The target was the RNA polymerase sigma-70 region 2 domain-containing protein of Dictyobacter arantiisoli.

Target sequence: MAEEQRGERCGGITTDGKVQLCHYLANDDQVRQLLAVIGSYVSHSGLASTRHEVDDITSAIVSATIVRAFDIVETKYQGQGIHPWLLRIAHGMRNEMQARKQ

Starting minibinder: SKIAKAISLGRKVLESIVDAIRESGGSPEEIIDLFSSPDGRKAFRQPILQQLKAEDEDEDDEEEEEELIELAEIAANLTLKIYIYIVRRRLKQ

Backbone model:
């Protein structure tokens, strides 16, 4: 099997968007920036009453964002840049959590 | 999806390890140090992989097994990166 028939591996799947997502997740600085931005959203959103709740909600949103990103990257990712695309997904997750509380 | 299960398992495995170390008098820095080594990282990712294999009926396929290994590694690394971020944020205070 010729290796040029594959993009980059990520769980045995060879798509350009998934490869970019895996490269993003391997980069400590990019993941730290994602966490910092989402943590700021949670801190200023009224979703959390305590510092531990901020951490728990931030972790949940980041995890859900990455899950959603993998589920839709092949159909929805248009090459706009992984970081801004993940932030758009995370914003949606935050909005869903706020709607549920109200 | 397989990635959602892998990430969920990563969080559960980490929580168990954190609880065990805390009960033994350990600190979050010790958890980070433990998983900075290749052996520690493999030990963290292995329970994730075993549970993924238990839930995947076509794991006997060698290409499927490689996929599960990569999913477990993604989940382990993401889970650890989140943990490290939270620990360092708390230590800054």
């Amino acid at each position: 099997m010729a290796e040029e028939q594959r993009g980059e591996r990520c769980g045995g799947i060879t798509t350009d968007g998934k490869v970019q997502l895996c490269h993003y997740l391997a980069n400590d600085d990019q993941v730290r920036q994602l966490l910092a931005v989402i943590g700021s959203y949670v801190s200023h959103s009224g979703l959390a009453s305590t510092r531990h709740e901020v951490d728990d909600i931030t972790s949940a949103i980041v995890s859900a964002t990455i899950v959603r990103a993998f589920d839709i990257v092949e159909t929805k990712y248009q090459g706009q840049g992984i970081h801004p695309w993940l932030l758009r997904i995370a914003h949606g997750m935050r909005n869903e959590m706020q709607a549920r509380k109200q | 999806s397989k990635i959602a299960k892998a990430i969920s398992l990563g969080r559960k495995v980490l929580e168990s390890i954190v609880d065990a170390i805390r009960e033994s008098g350990g600190s979050p820095e010790e958890i980070i140090d433990l998983f900075s080594s290749p052996d520690g990282r493999k030990a963290f990712r292995q329970p994730i992989l075993q549970q993924l294999k238990a839930e995947d009926e076509d794991e006997d396929d060698e290409e499927e097994e490689e996929e599960l290994i990569e999913l477990a590694e993604i989940a382990a690394n993401l889970t650890l990166k989140i943990y490290i971020y939270i620990v360092r944020r708390r230590l800054k205070q």

All structures and effects on binding described here were computed, and are best read as a prediction model's plausible estimates rather than as measurements.

## Step 1: E73→D and I86→R

Both swaps lay in binder helix 4, where E73 had no steady target contact and I86 rested against target D55. With the pair in place, the binder was predicted to outperform the starting design, and it became the baseline.

R86 formed a salt bridge with target D56 and hydrogen bonds to target S59 and the D55 backbone, while binder D73 made no steady contact. Arginine probably suited this acidic patch better than isoleucine, although neither swap was tested alone.

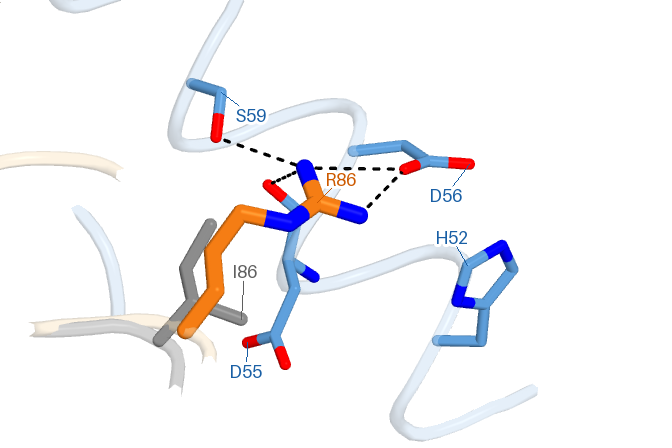
I86→R, with the old side chain in gray, the new one in orange, and target H52, D55, D56 and S59 in blue. Each close-up shows one of several predicted models, with close polar atoms joined by dashes; the text goes by what most predictions agree on, which may be fewer bonds.

## Step 2: E63→R

Binder E63, in helix 4, had no lasting contact with the target. In the model, reversing its charge left binding about as tight, and the baseline was kept. The arginine found no partner either, which probably explained the tolerance.

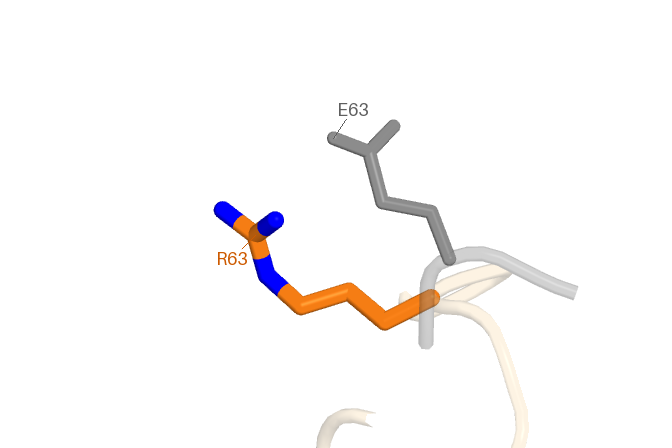
E63→R, with the old binder laid onto the new pose and no target residue near enough to draw.

## Step 3: I74→Y and Q93→D

Binder I74, in helix 4, lay against target F70, whereas the binder's terminal Q93 had no steady partner. The doubly swapped form was predicted to grip the target far less tightly and was discarded.

Y74 still met target F70, and D93 grazed target R51, but the binder shifted and its L78 lost contact with target I66. The larger, more polar tyrosine may have fitted this hydrophobic patch poorly, though its effect could not be separated from that of Q93→D.

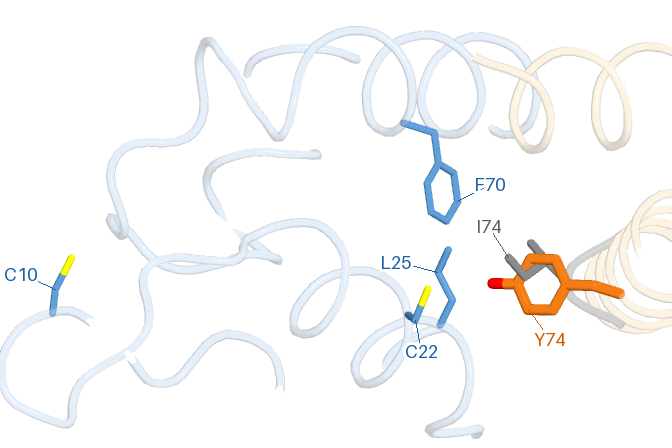
I74→Y beside target C10, C22, L25 and F70.

## Step 4: E67→Q

Binder E67, in helix 4, touched target G11. With E67→Q in place, the binder roughly matched the baseline in the prediction, and the swap was not kept. Glutamine made no steady contact, suggesting that the touch on glycine contributed little in this pose.

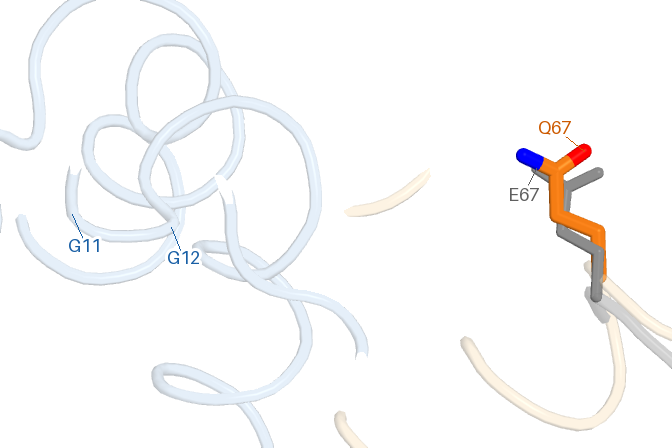
E67→Q near target G11 and G12.

## Step 5: R89→A

Near the end of helix 4, binder R89 lay against target D55 and formed a salt bridge with it. It also made a backbone hydrogen bond to target R51, despite their like charges. R89→A left the binder with far weaker predicted binding, so the arginine stayed.

Alanine scarcely reached D55, and binder R86 also lost its hydrogen bond and packing there. The long, positive side chain at 89 probably both paired with the acid and held its neighbor in position.

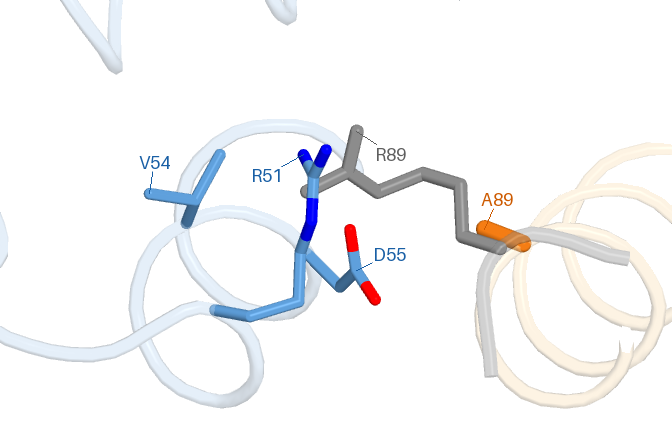
R89→A beside target R51, V54 and D55.

## Step 6: E70→Q

Binder E70, in helix 4, touched target C10 and hydrogen-bonded to the backbone of C10 and G11. The E70→Q form was expected to grip about as tightly as the baseline, which was retained.

Glutamine kept none of those contacts, while binder I74 gained one with target C22. Either the hydrogen bonds were worth little, as is common where water competes for them, or the new packing compensated.

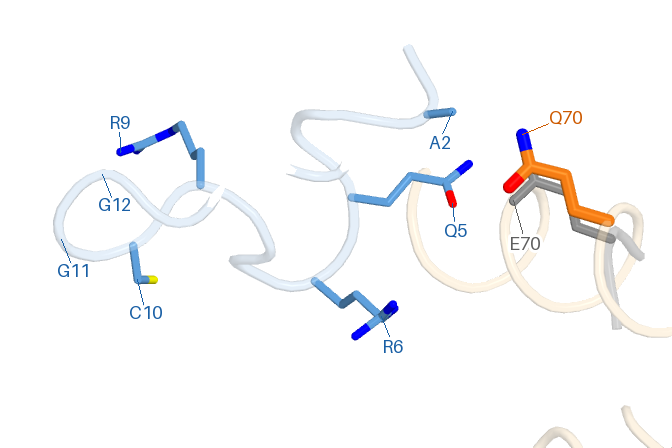
E70→Q with nearby target residues including R9, C10, G11 and G12.

## Step 7: L71→F

Binder L71, in helix 4, had no steady target contact. With L71→F in place, the modelled binder performed about as well as the baseline, and leucine was kept. The new ring reached target F70, and binder E70 met target C22. Aromatic rings often pack well together, but the added contact brought no evident benefit.

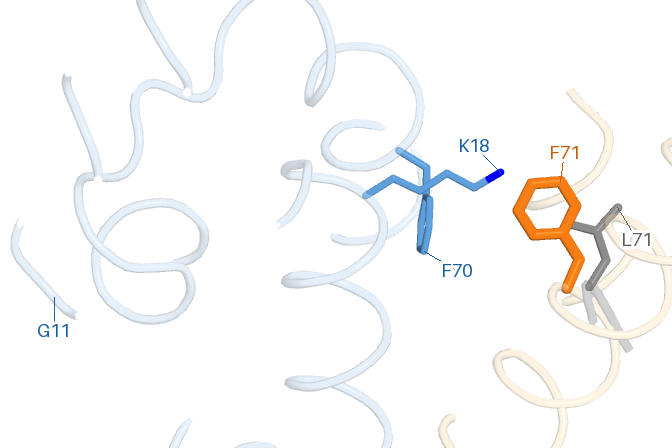
L71→F near target G11, K18 and F70.

## Step 8: L71→R and R86→E

In binder helix 4, L71 lacked a steady partner, while R86 engaged target D55, D56 and S59. Together, the swaps were predicted to leave the binder holding the target far less tightly, and both were dropped.

R71 made no steady contact. E86 still lay against target D55 but had lost the salt bridge and hydrogen bonds, and a new bridge from binder E70 to target K18 did not make up the difference. Repulsion between E86 and the acidic patch was the likely cause, consistent with step 1, although R71 may have contributed.

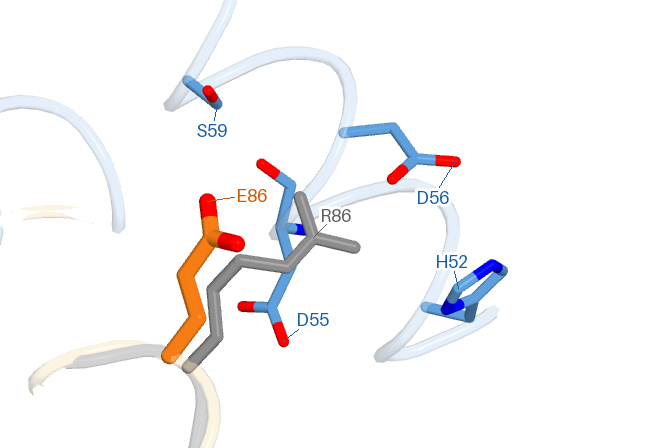
R86→E beside target H52, D55, D56 and S59.

## Step 9: E70→L

This swap put a hydrophobic side chain where binder E70 had hydrogen-bonded to the target backbone at C10 and G11. The E70→L form gripped about as tightly in the model and was not adopted.

Leucine still touched target C10, and contacts appeared elsewhere, including a salt bridge from binder R41 to target D28. As with glutamine, the glutamate's hydrogen bonds seemed dispensable or readily offset.

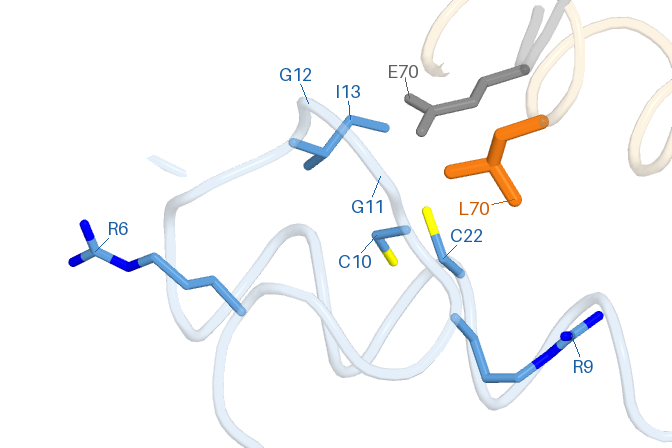
E70→L among target residues including C10, G11, I13 and C22.

## Step 10: E66→K

Binder E66, in helix 4, made no persistent target contact. With E66→K in place, predicted binding was about level with the baseline, which stood. Lysine also went unpartnered, so the charge here probably mattered little.

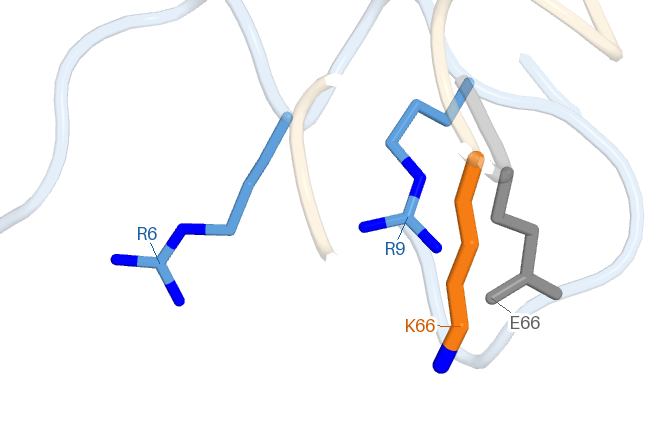
E66→K near target R6 and R9.

## Step 11: Y85→I

Binder Y85, in helix 4, lay against target L35 and T58. According to the prediction, Y85→I left the binder holding the target more tightly, and this variant became the baseline.

Isoleucine kept the L35 contact as the binder settled into a shifted pose. Binder R41, in helix 3, gained a salt bridge to target D28 and a hydrogen bond to the target A26 backbone, and binder I3 reached target I66. Binder R86, however, gave up its hydrogen bonds. Removing the bulky ring may have allowed a better overall fit.

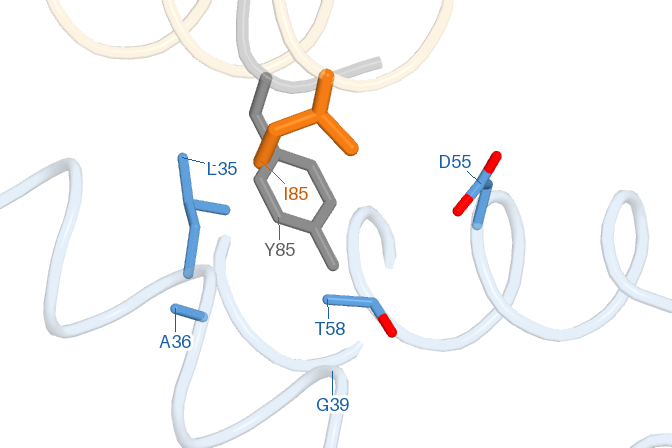
Y85→I beside target L35, A36, G39, D55 and T58.

## Step 12: E67→M

In the shifted baseline, binder E67 formed a salt bridge with target K18. The E67→M form was predicted to grip far less tightly and was rejected.

The variant could not be placed reliably on the target, so its contacts were unknown. Losing the charge pair was a plausible cause, since methionine is neutral. Neutral glutamine had been tolerated in step 4, but E67 had no such bridge in that earlier pose.

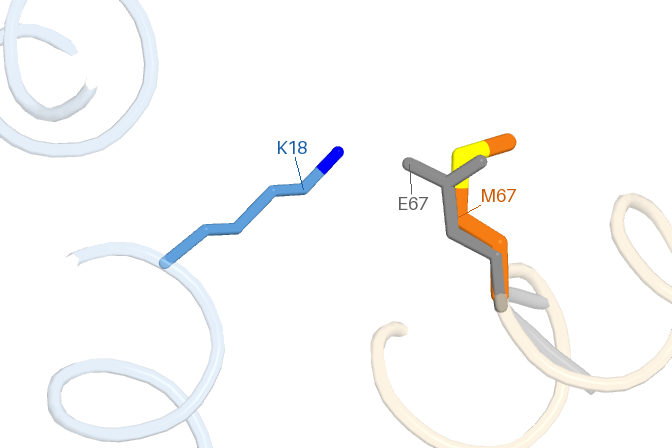
E67→M near target K18, with the variant laid onto the earlier design's pose.

## Step 13: I85→R

Binder I85 rested against target L35. With I85→R in place, the binder outperformed the baseline in the model and replaced it.

Arginine exchanged the hydrophobic contact for a salt bridge with target D55, joining binder R86 and R89 at the acidic patch. This apparently outweighed lost packing elsewhere, including that of binder I3 on target I66 and V67. Although large, arginine is flexible, and it may have reached the acid without the crowding of a rigid tyrosine ring.

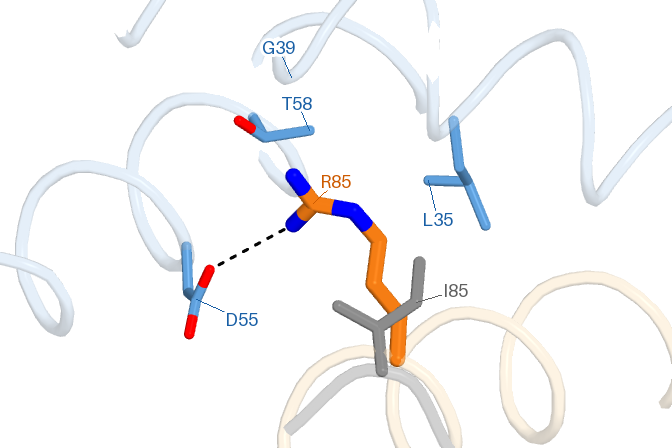
I85→R beside target L35, G39, D55 and T58.

## Step 14: I3→G

Binder I3, in helix 1, sat against target F70. I3→G left the binder with much weaker computed binding, and isoleucine was retained.

Glycine only brushed F70. Binder S1 gained hydrogen bonds to target F70 and D71, but binder R41 lost its links to target A26 and D28. Removing the hydrophobic side chain probably loosened the wider interface, and glycine may also have destabilized the helix.

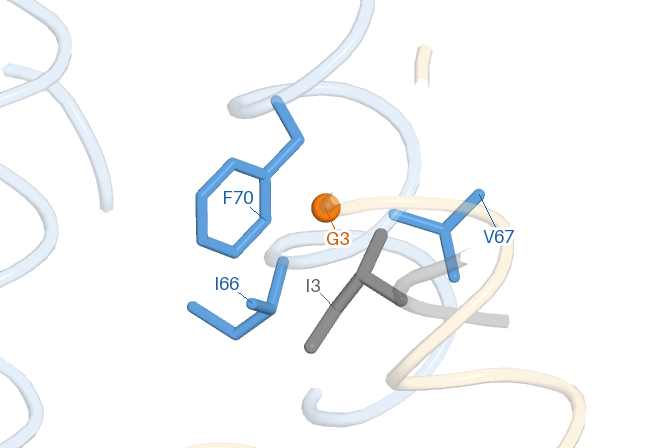
I3→G beside target I66, V67 and F70.

## Step 15: E66→Q

Binder E66 still had no steady partner on the target. The E66→Q form was modelled as gripping about as tightly, and the baseline was unchanged. Glutamine was likewise unengaged, so there was apparently no interaction to lose or gain.

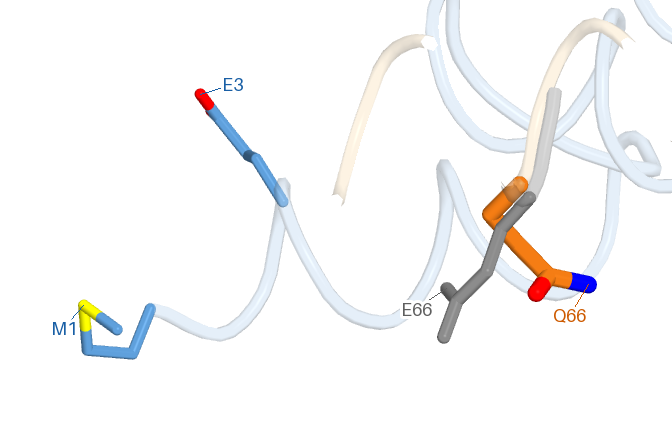
E66→Q near target M1 and E3.

## Step 16: E66→N

The same unpartnered binder glutamate was replaced with a shorter, neutral side chain. With E66→N in place, the binder was predicted to roughly match the baseline, and the swap was set aside. Asparagine made no steady contact, supporting the inference that position 66 lay outside the working interface.

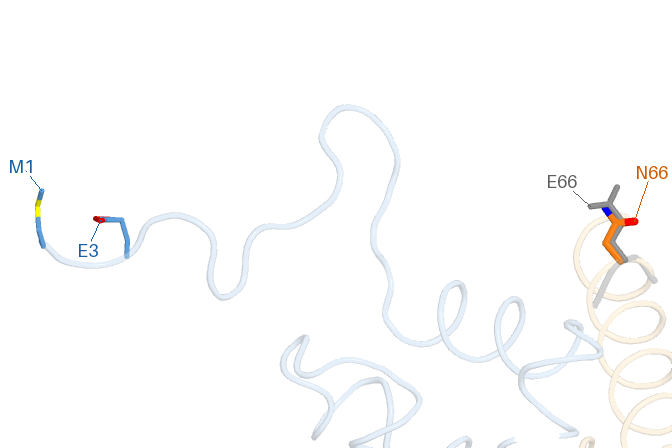
E66→N near target M1 and E3.

## What the predictions favored

The best design came from step 13. It carried E73→D, Y85→R (by way of isoleucine) and I86→R, and its predicted binding was far better than that of the starting design, with a confidently modelled interface.

Final sequence: SKIAKAISLGRKVLESIVDAIRESGGSPEEIIDLFSSPDGRKAFRQPILQQLKAEDEDEDDEEEEEELIELADIAANLTLKIYIRRVRRRLKQ

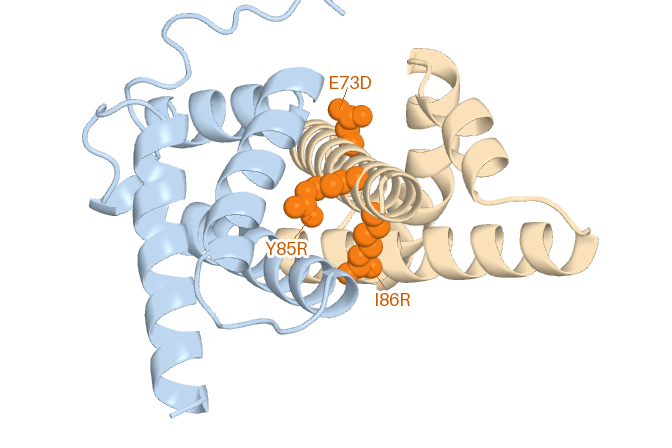
The whole final complex, with the target in pale blue, the binder in pale orange and side chains that differ from the start as orange spheres.

The predictions favored a binder that laid helix 4 along the target, with long, positive side chains at 85, 86 and 89 facing target D55 and D56. Single swaps supported arginine at 85 and 89, while the evidence at 86 came from paired swaps. In the final pose, an acid at binder 67 was also favored, opposite target K18. Binder R41 and K81 paired with target D28, though neither was varied.

Hydrophobic side chains carried much of the remaining interface: binder I3 and L71 on target F70, binder I74 on target C22 and L25, and the untested binder L78 and I82 on target I66 and L35, respectively. Binder positions 63, 66 and 70 tolerated the swaps tried without benefiting from them.

The predictions argued against cutting back the side chain at binder 3 or 89, or removing the charge at 67 once it had a partner. Less certainly, they also disfavored an acid at 86 and a bulky aromatic ring at 74 or 85.